Target, a DUF1292 domain-containing protein from Paenibacillus: MTQPNVKVLHDLKDSFGNEIILFDEQGESTAYRILAEFEHESLAYAVIQSKELQKEGEVAIFRIVRNEDGAPELETIEDDDEWETVSELYDEMTVPSDLE

Starting minibinder: PPPNYRRAKLPGPPIEDLPEEVQRKVRENPGARRVAAAPGLGKGKKRVVLFKFENYLLAVIFDENGEAEVYEYEYKSEEEYEEALKEVGRLLQ

The predicted pose of the binder on its target:
Amino acid sequence: MTQPNVKVLHDLKDSFGNEIILFDEQGESTAYRILAEFEHESLAYAVIQSKELQKEGEVAIFRIVRNEDGAPELETIEDDDEWETVSELYDEMTVPSDLE
Amino acid sequence: PPPNYRRAKLPGPPIEDLPEEVQRKVRENPGARRVAAAPGLGKGKKRVVLFKFENYLLAVIFDENGEAEVYEYEYKSEEEYEEALKEVGRLLQ
Repeated sequence: MTQPNVKVLHDLKDSFGNEIILFDEQGESTAYRILAEFEHESLAYAVIQSKELQKEGEVAIFRIVRNEDGAPELETIEDDDEWETVSELYDEMTVPSDLE
Repeated sequence: PPPNYRRAKLPGPPIEDLPEEVQRKVRENPGARRVAAAPGLGKGKKRVVLFKFENYLLAVIFDENGEAEVYEYEYKSEEEYEEALKEVGRLLQ
């Protein structure tokens, strides 16, 4: 099976660098590093990771959408199959060469 | 697990909609970088715009009426930066 086409993006990185800060409803902040940005099947995705997620070997994945002003918005992926597909695409993009 | 947001809007208003003192500080410091930041979309109604400078964090916080307040936090280490983010989070309550 051939790898699906992905197009590497750097829109968030160009605008904000590698850091995104999300504040919860209690005002607690979590800093995430942007690990990847890419397009697949005309949808844009961001893969981000906090220190806690890194300890668990996990990532957070969001859809990137833009409003009329061009500002990016991170949207939750509610479809588990979409999330798993995008997660697998990310895994295929990251070769664990540092472990070899 | 992923953050529990339906949609997180990044960034805040364009630079011309920010207080004049913020516009001036960004203009005078070409190394300033806007940091993507979003409050949770639950009951949190305040908006925040962050600018990260080499040695301080500038936070512009808008209340529910759209009134802006500007806060500056000096930092010299990653730990002090994280403390500044905690203060910003407290103001977003």

The structures and binding outcomes here are all predictions, with no experimental measurements behind them.

## Mutant 1

The binder received p.Arg6Ala, p.Arg33Trp and p.Arg90Asn. Arg6 had made a backbone hydrogen bond with target Thr76, Arg33 had grazed target Phe16 and Gly17, and Arg90 had grazed target Gly27. Carrying these swaps, the binder was about unchanged in predicted binding relative to the parent (the best design so far, here the start), which was retained. Ala6 kept the backbone bond and the other positions stayed peripheral, suggesting that these arginine side chains contributed little.

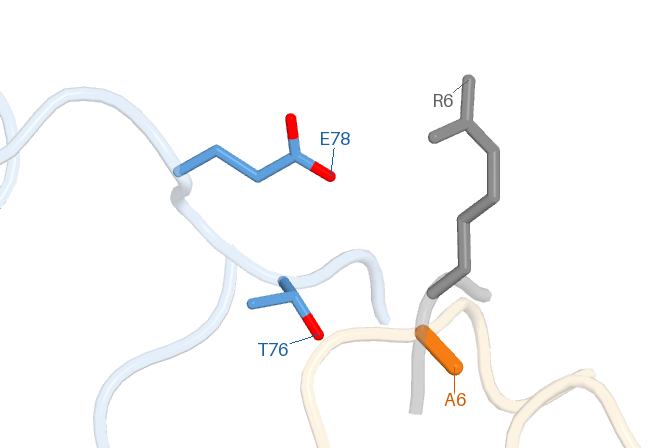
Binder p.Arg6Ala near target Thr76 and Glu78, with the old side chain gray, the new one orange and target residues blue. Throughout, dashed lines are the polar contacts of just the one model drawn; the text goes by what most predictions agree on, which may be fewer bonds.

## Mutant 2

The swaps were p.Gly40Asn, in the first strand, and p.Leu91Lys, in the second helix. Gly40 had paired backbones with target Phe23, while Leu91 had no lasting contact. The modelled interaction gained strength, and this mutant became the parent. Asn40 preserved the pairing, Lys91 stayed off the target, and binder Val35 now packed against target Glu19. These contacts did not reveal which swap helped.

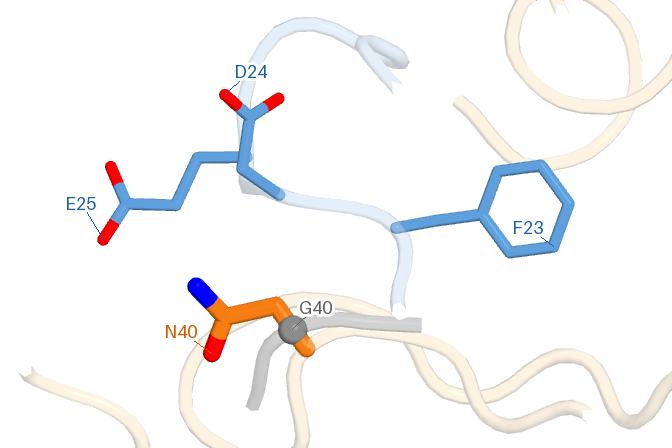
Binder p.Gly40Asn beside target Phe23, Asp24 and Glu25.

## Mutant 3

This mutant combined p.Arg33Asn and p.Leu50Ala. Arg33 had brushed target Phe16 through Asn18, and Leu50, in the second strand, had rested on target Ile21. Predicted affinity trailed the parent's, and both swaps were dropped. No reliable complex emerged. Since position 33 had tolerated tryptophan, shortening the nonpolar Leu50 was the likelier cause.

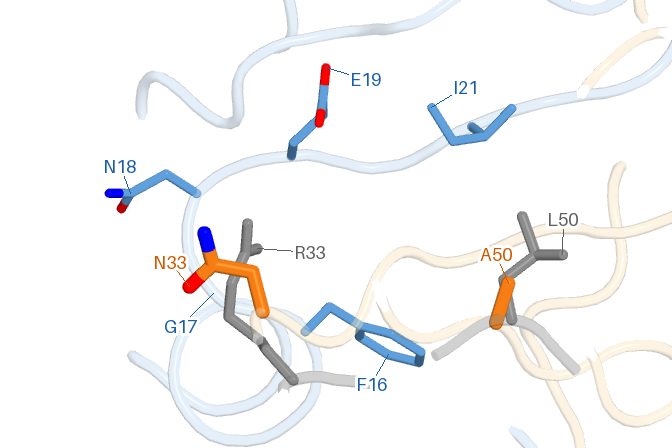
Binder p.Arg33Asn and p.Leu50Ala with target Phe16 through Glu19 and Ile21.

## Mutant 4

The lone swap was p.Ala36Gly. Ala36, in the first strand, had packed against target Phe16 and Ile20 and paired backbones with target Ile21. The result was a predicted affinity gain, making this the new parent. Gly36 bonded to the backbones of both target Glu19 and Ile21, and binder Leu10 reached target Phe16. Removing the methyl group probably let the strands settle closer.

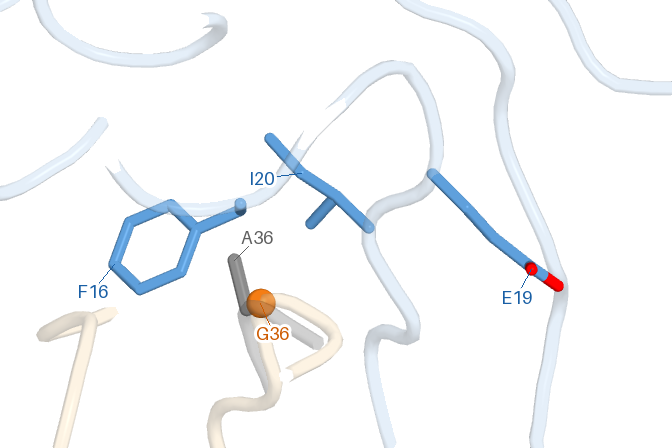
Binder p.Ala36Gly facing target Phe16, Glu19 and Ile20.

## Mutant 5

Here p.Lys9Glu, p.Leu10Val, p.Pro39Leu and p.Gly44Phe came together. Lys9 had leaned on target Glu73, and Leu10 on target Phe16, Ile20 and Leu74. Pro39 had skimmed target Phe23, and Gly44 had no steady partner. With these swaps, the binder improved in predicted binding, and all were carried forward.

Phe44 reached from its loop onto target Phe23 and Asp24, while Val10 packed against target Phe16, Ile20 and Pro72. Glu9 and Leu39 made only glancing contact. The added aromatic packing plausibly helped, though no swap was isolated.

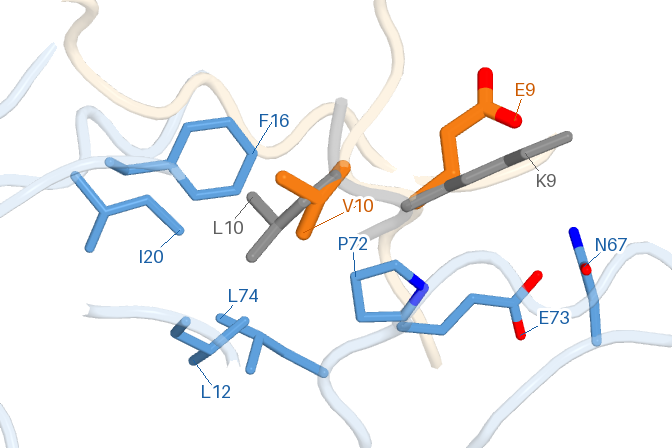
Binder p.Leu10Val and p.Lys9Glu among target Phe16, Ile20, Pro72, Glu73 and Leu74.

## Mutant 6

The swaps were p.Tyr5Met and p.Phe44Arg. Tyr5 had lightly touched target Thr76, and Phe44 had covered target Phe23 and Asp24. The modelled interaction lost strength, so the parent stayed. Met5 packed against target Leu22, Phe62 and Leu74, but Arg44 found no stable partner, and binder Lys43 left target Glu25. Losing the ring may have outweighed the methionine's new contacts.

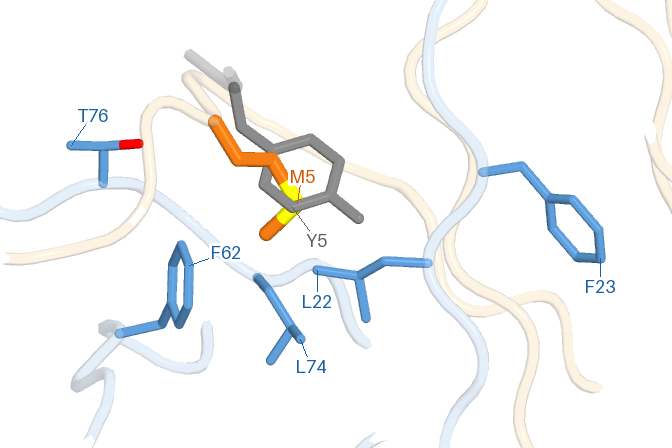
Binder p.Tyr5Met near target Leu22, Phe62, Leu74 and Thr76.

## Mutant 7

This mutant paired p.Ala37Phe with p.Leu85Gln. Ala37 had sat against target Phe23, and Leu85, in the second helix, against target Ile21 and Ala31. Predicted affinity fell far below the parent's, and neither swap was kept. The binder could not be placed with confidence. Crowding at the paired strands or a polar amide on a nonpolar patch could each have been responsible.

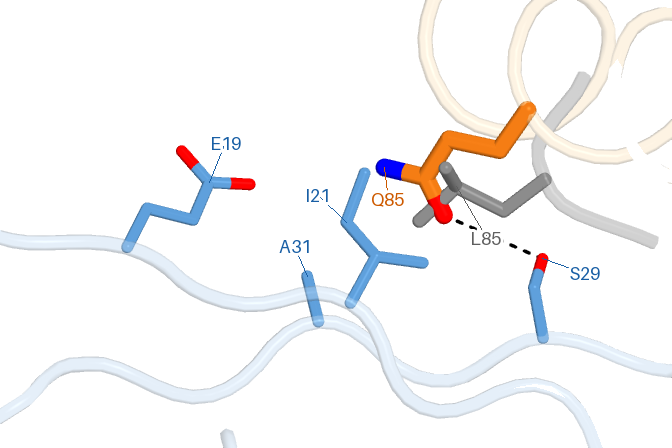
Binder p.Leu85Gln with target Glu19, Ile21, Ser29 and Ala31.

## Mutant 8

Next came p.Lys76Ser and p.Leu85Ile. Lys76 lay in a loop without regular target contact, whereas Leu85 had packed against target Ile21 and Ala31 and hydrogen-bonded to target Ser29. Predicted affinity rose, and the mutant became the parent. Ile85 packed against target Ile21, Ser29, Thr30 and Ala31, while Ser76 remained uninvolved. Isoleucine's branching may have fitted this patch better while keeping it covered by hydrocarbon.

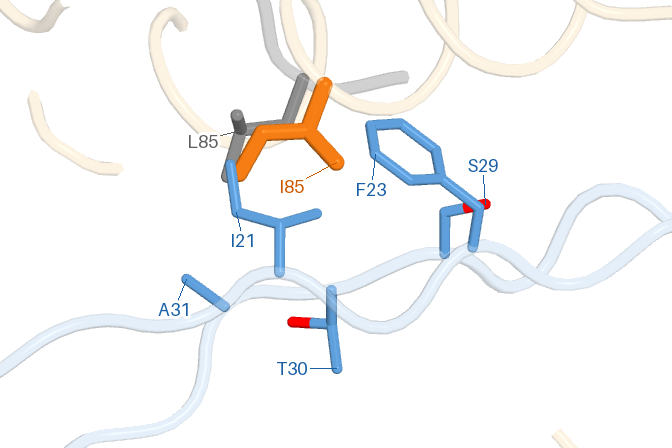
Binder p.Leu85Ile against target Ile21, Ser29, Thr30 and Ala31.

## Mutant 9

The swaps p.Gly12Ser, p.Arg33Glu and p.Val49Ala replaced residues with no consistent target contact. Carrying them, the binder was predicted to bind better than the parent, which it replaced. Ser12 just reached target Ser15, and Glu33 and Ala49 stayed clear. The contacts did not explain the gain.

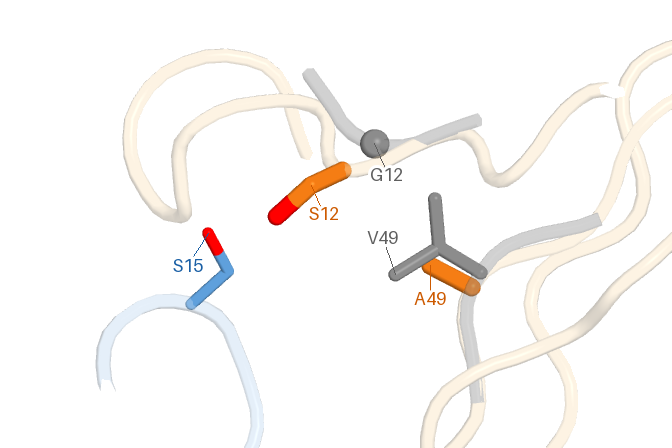
Binder p.Gly12Ser and p.Val49Ala, shown with target Ser15.

## Mutant 10

This mutant carried p.Glu9Thr, p.Leu50Gln and p.Ile85Thr. Glu9 had grazed target Pro72 and Glu73. Leu50 had packed against target Ile21 and Phe23, and Ile85 against target Ile21, Ser29 and Ala31. The predicted interaction weakened sharply, and the parent was retained.

The binder shifted, with Thr9 settling on target Phe16 and Pro72. Gln50 only brushed target Ile21, and Thr85 hydrogen-bonded to target Ser29 but lost Ala31. The polar replacements probably covered the nonpolar surface around target Ile21 poorly.

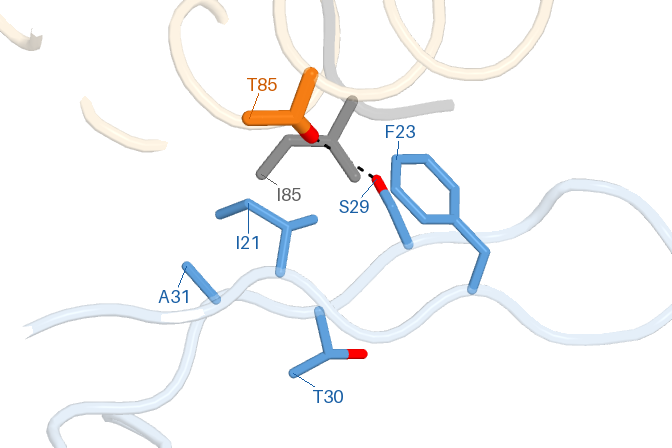
Binder p.Ile85Thr with target Ile21, Phe23, Ser29, Thr30 and Ala31.

## Mutant 11

Both p.Pro3Asn and p.Glu9Phe fell in the N-terminal loop. Pro3 had rested on target Leu22, and Glu9 had skimmed target Pro72 and Glu73. Predicted affinity trailed the parent's by a wide margin, and the swaps were discarded.

Asn3 lost contact, while Phe9 lodged among target Leu12, Phe16, Ile20, Pro72 and Leu74. Binder Arg6 took over Arg7's salt bridges to target Glu73 and Glu75. The loop seemed to have slipped along by a residue, possibly as the new ring entered the site Val10 had used.

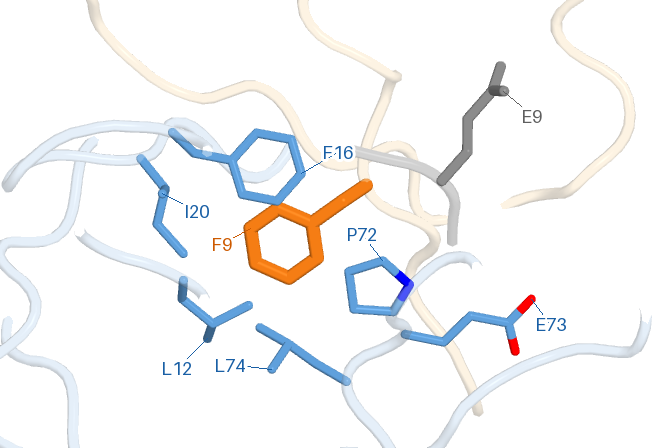
Binder p.Glu9Phe among target Phe16, Ile20, Pro72 and Leu74, with the old binder laid onto the new pose.

## Mutant 12

The only swap was p.Ala38Phe. Ala38 had paired backbones with target Ile21 and Phe23 and touched target Leu22. A large predicted affinity loss followed, so the parent stood. Phe38 kept the pairing and reached target Phe16, Ile20 and Leu74, but binder Val10 lost target Phe16, Ile20 and its backbone bond to Pro72. The ring apparently competed with the binder's own loop for one pocket.

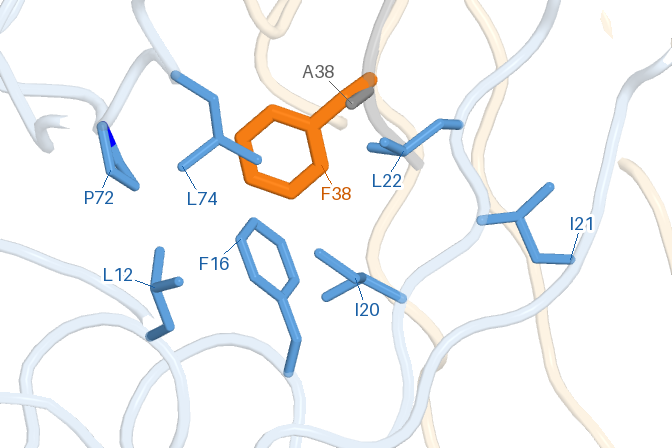
Binder p.Ala38Phe among target Phe16, Ile20, Leu22 and Leu74.

## Mutant 13

The swaps were p.Phe44Thr and p.Glu78Asp. Phe44 had lain across target Phe23, Asp24 and Glu25, and Glu78 had packed against target Lys51 and formed a salt bridge with it. The binder was impaired in predicted binding, and neither swap advanced. Asp78 kept the bridge without the packing, while Thr44 had no lasting contact. As in mutant 6, losing the ring was a likely contributor.

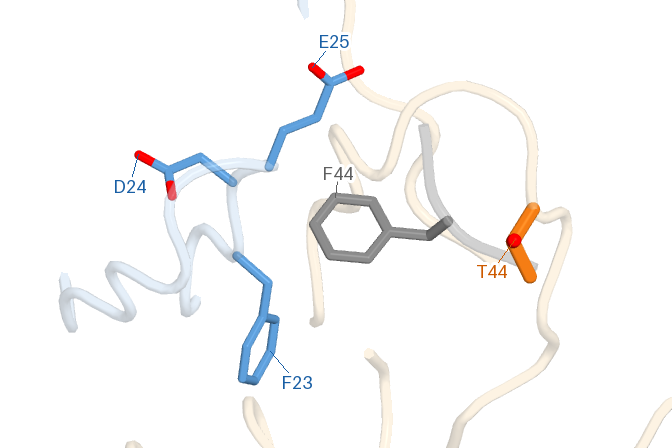
Binder p.Phe44Thr near target Phe23, Asp24 and Glu25.

## Mutant 14

This mutant combined p.Gly36His, p.Phe44Asn, p.Tyr81Phe and p.Leu92Ile. Gly36 had paired with target Glu19 and Ile21, Tyr81 had hydrogen-bonded to target Glu19, and Phe44 and Leu92 had both packed against target Phe23. The modelled interaction lost much of its strength, leaving the parent in place.

His36 pressed onto target Leu12, Phe16 and Ile20, and binder Val10 lost the latter two. Asn44 disengaged, Phe81 lacked the hydroxyl for the hydrogen bond, and Ile92 held its contact. Crowding at position 36 would fit mutant 4, but the other losses may also have mattered.

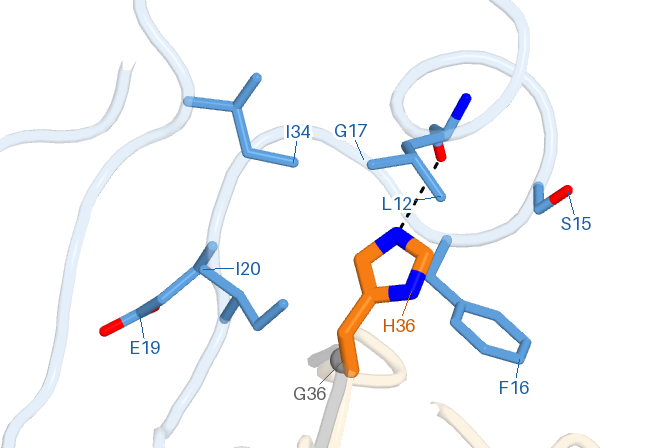
Binder p.Gly36His near target Leu12, Phe16, Glu19 and Ile20.

## Mutant 15

The second helix received p.Ile85Arg and p.Val88Arg. Ile85 had covered target Ile21, Ser29 and Ala31, and Val88 had touched target Phe23. Predicted affinity dropped far below the parent's, and the swaps were rejected. No dependable binding arrangement was found. Although the target is acidic, this patch is largely nonpolar and probably could not accommodate long, charged side chains.

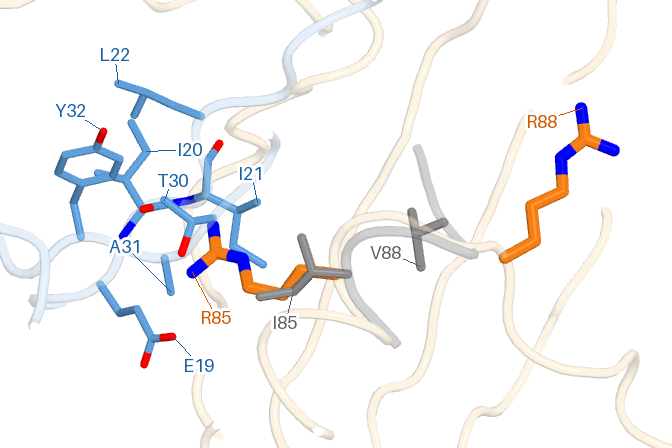
Binder p.Ile85Arg and p.Val88Arg near target Ile21, Thr30 and Ala31, with the mutant laid onto the parent's pose.

## Mutant 16

The swaps were p.Pro3Val, p.Arg34Glu and p.Lys52Arg. Pro3 had touched target Leu22, Arg34 had leaned on target Phe16, and Lys52 had formed a salt bridge with target Glu19. The outcome was a predicted affinity loss, so the parent remained. Val3 moved to target Tyr32 and Phe62, while Glu34 and Arg52 kept their predecessors' partners. The cause was unclear, though reversing a charge near an acidic surface may have hurt.

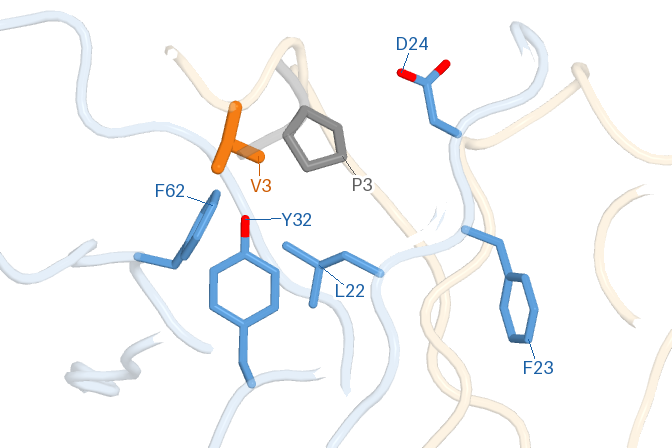
Binder p.Pro3Val with target Leu22, Tyr32 and Phe62.

## Mutant 17

Here p.Glu9Thr accompanied p.Ile85Val. Glu9 had brushed target Pro72 and Glu73, and Ile85 had packed against target Ile21, Ser29 and Ala31. Carrying both, the binder was predicted to bind less well than the parent, which was kept. Thr9 hydrogen-bonded to target Glu73, and Val85 touched target Thr30 instead of Ala31. Valine may have been too small for the patch, although p.Glu9Thr was never tested alone.

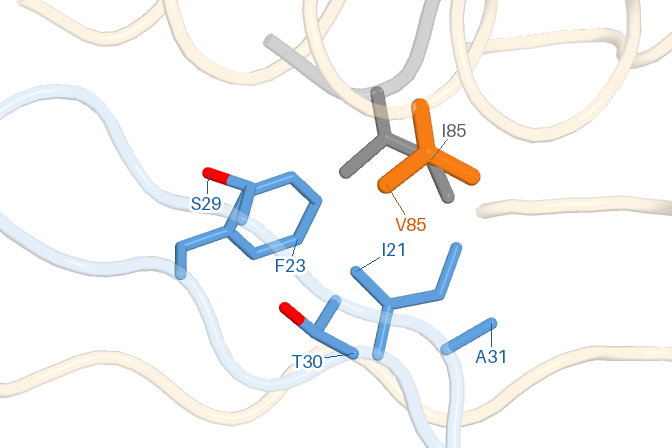
Binder p.Ile85Val with target Ile21, Ser29, Thr30 and Ala31.

## The resulting design

Mutant 9, which also inherited the swaps of mutants 2, 4, 5 and 8, was the best overall. It had a confidently modelled interface and was predicted to bind far better than the start.

Final sequence: PPPNYRRAEVPSPPIEDLPEEVQRKVRENPGAERVGAALNLGKFKKRVALFKFENYLLAVIFDENGEAEVYEYEYSSEEEYEEAIKEVGRKLQ

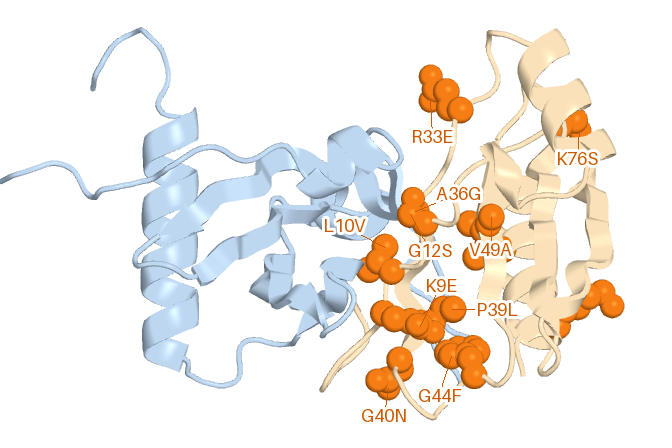
The final complex, with the target pale blue, the binder pale orange and side chains that differ from the start as orange spheres.

## What the target wanted

The predictions favored a binder strand paired along target Glu19 to Phe23, with glycine at binder position 36 and alanine at 38. These small residues appeared to leave room for binder Val10 among target Phe16, Ile20, Pro72 and Leu74. Target Ile21 and Phe23 were best covered by nonpolar binder residues: Phe44, Leu50, Ile85, Val88 and Leu92. Support for these came from combined swaps or persistent contacts, so their individual weights remained uncertain.

Polar partners lined the margins, with binder Arg7 at target Glu73 and Glu75, binder Lys52 and Tyr81 at target Glu19, and binder Glu78 at target Lys51. The predictions disfavored mutants with bulk at binder positions 36 to 38, no ring at 44, or smaller or polar side chains at 50 and 85. New contacts that displaced the binder's own N-terminal loop were a poor trade in these models.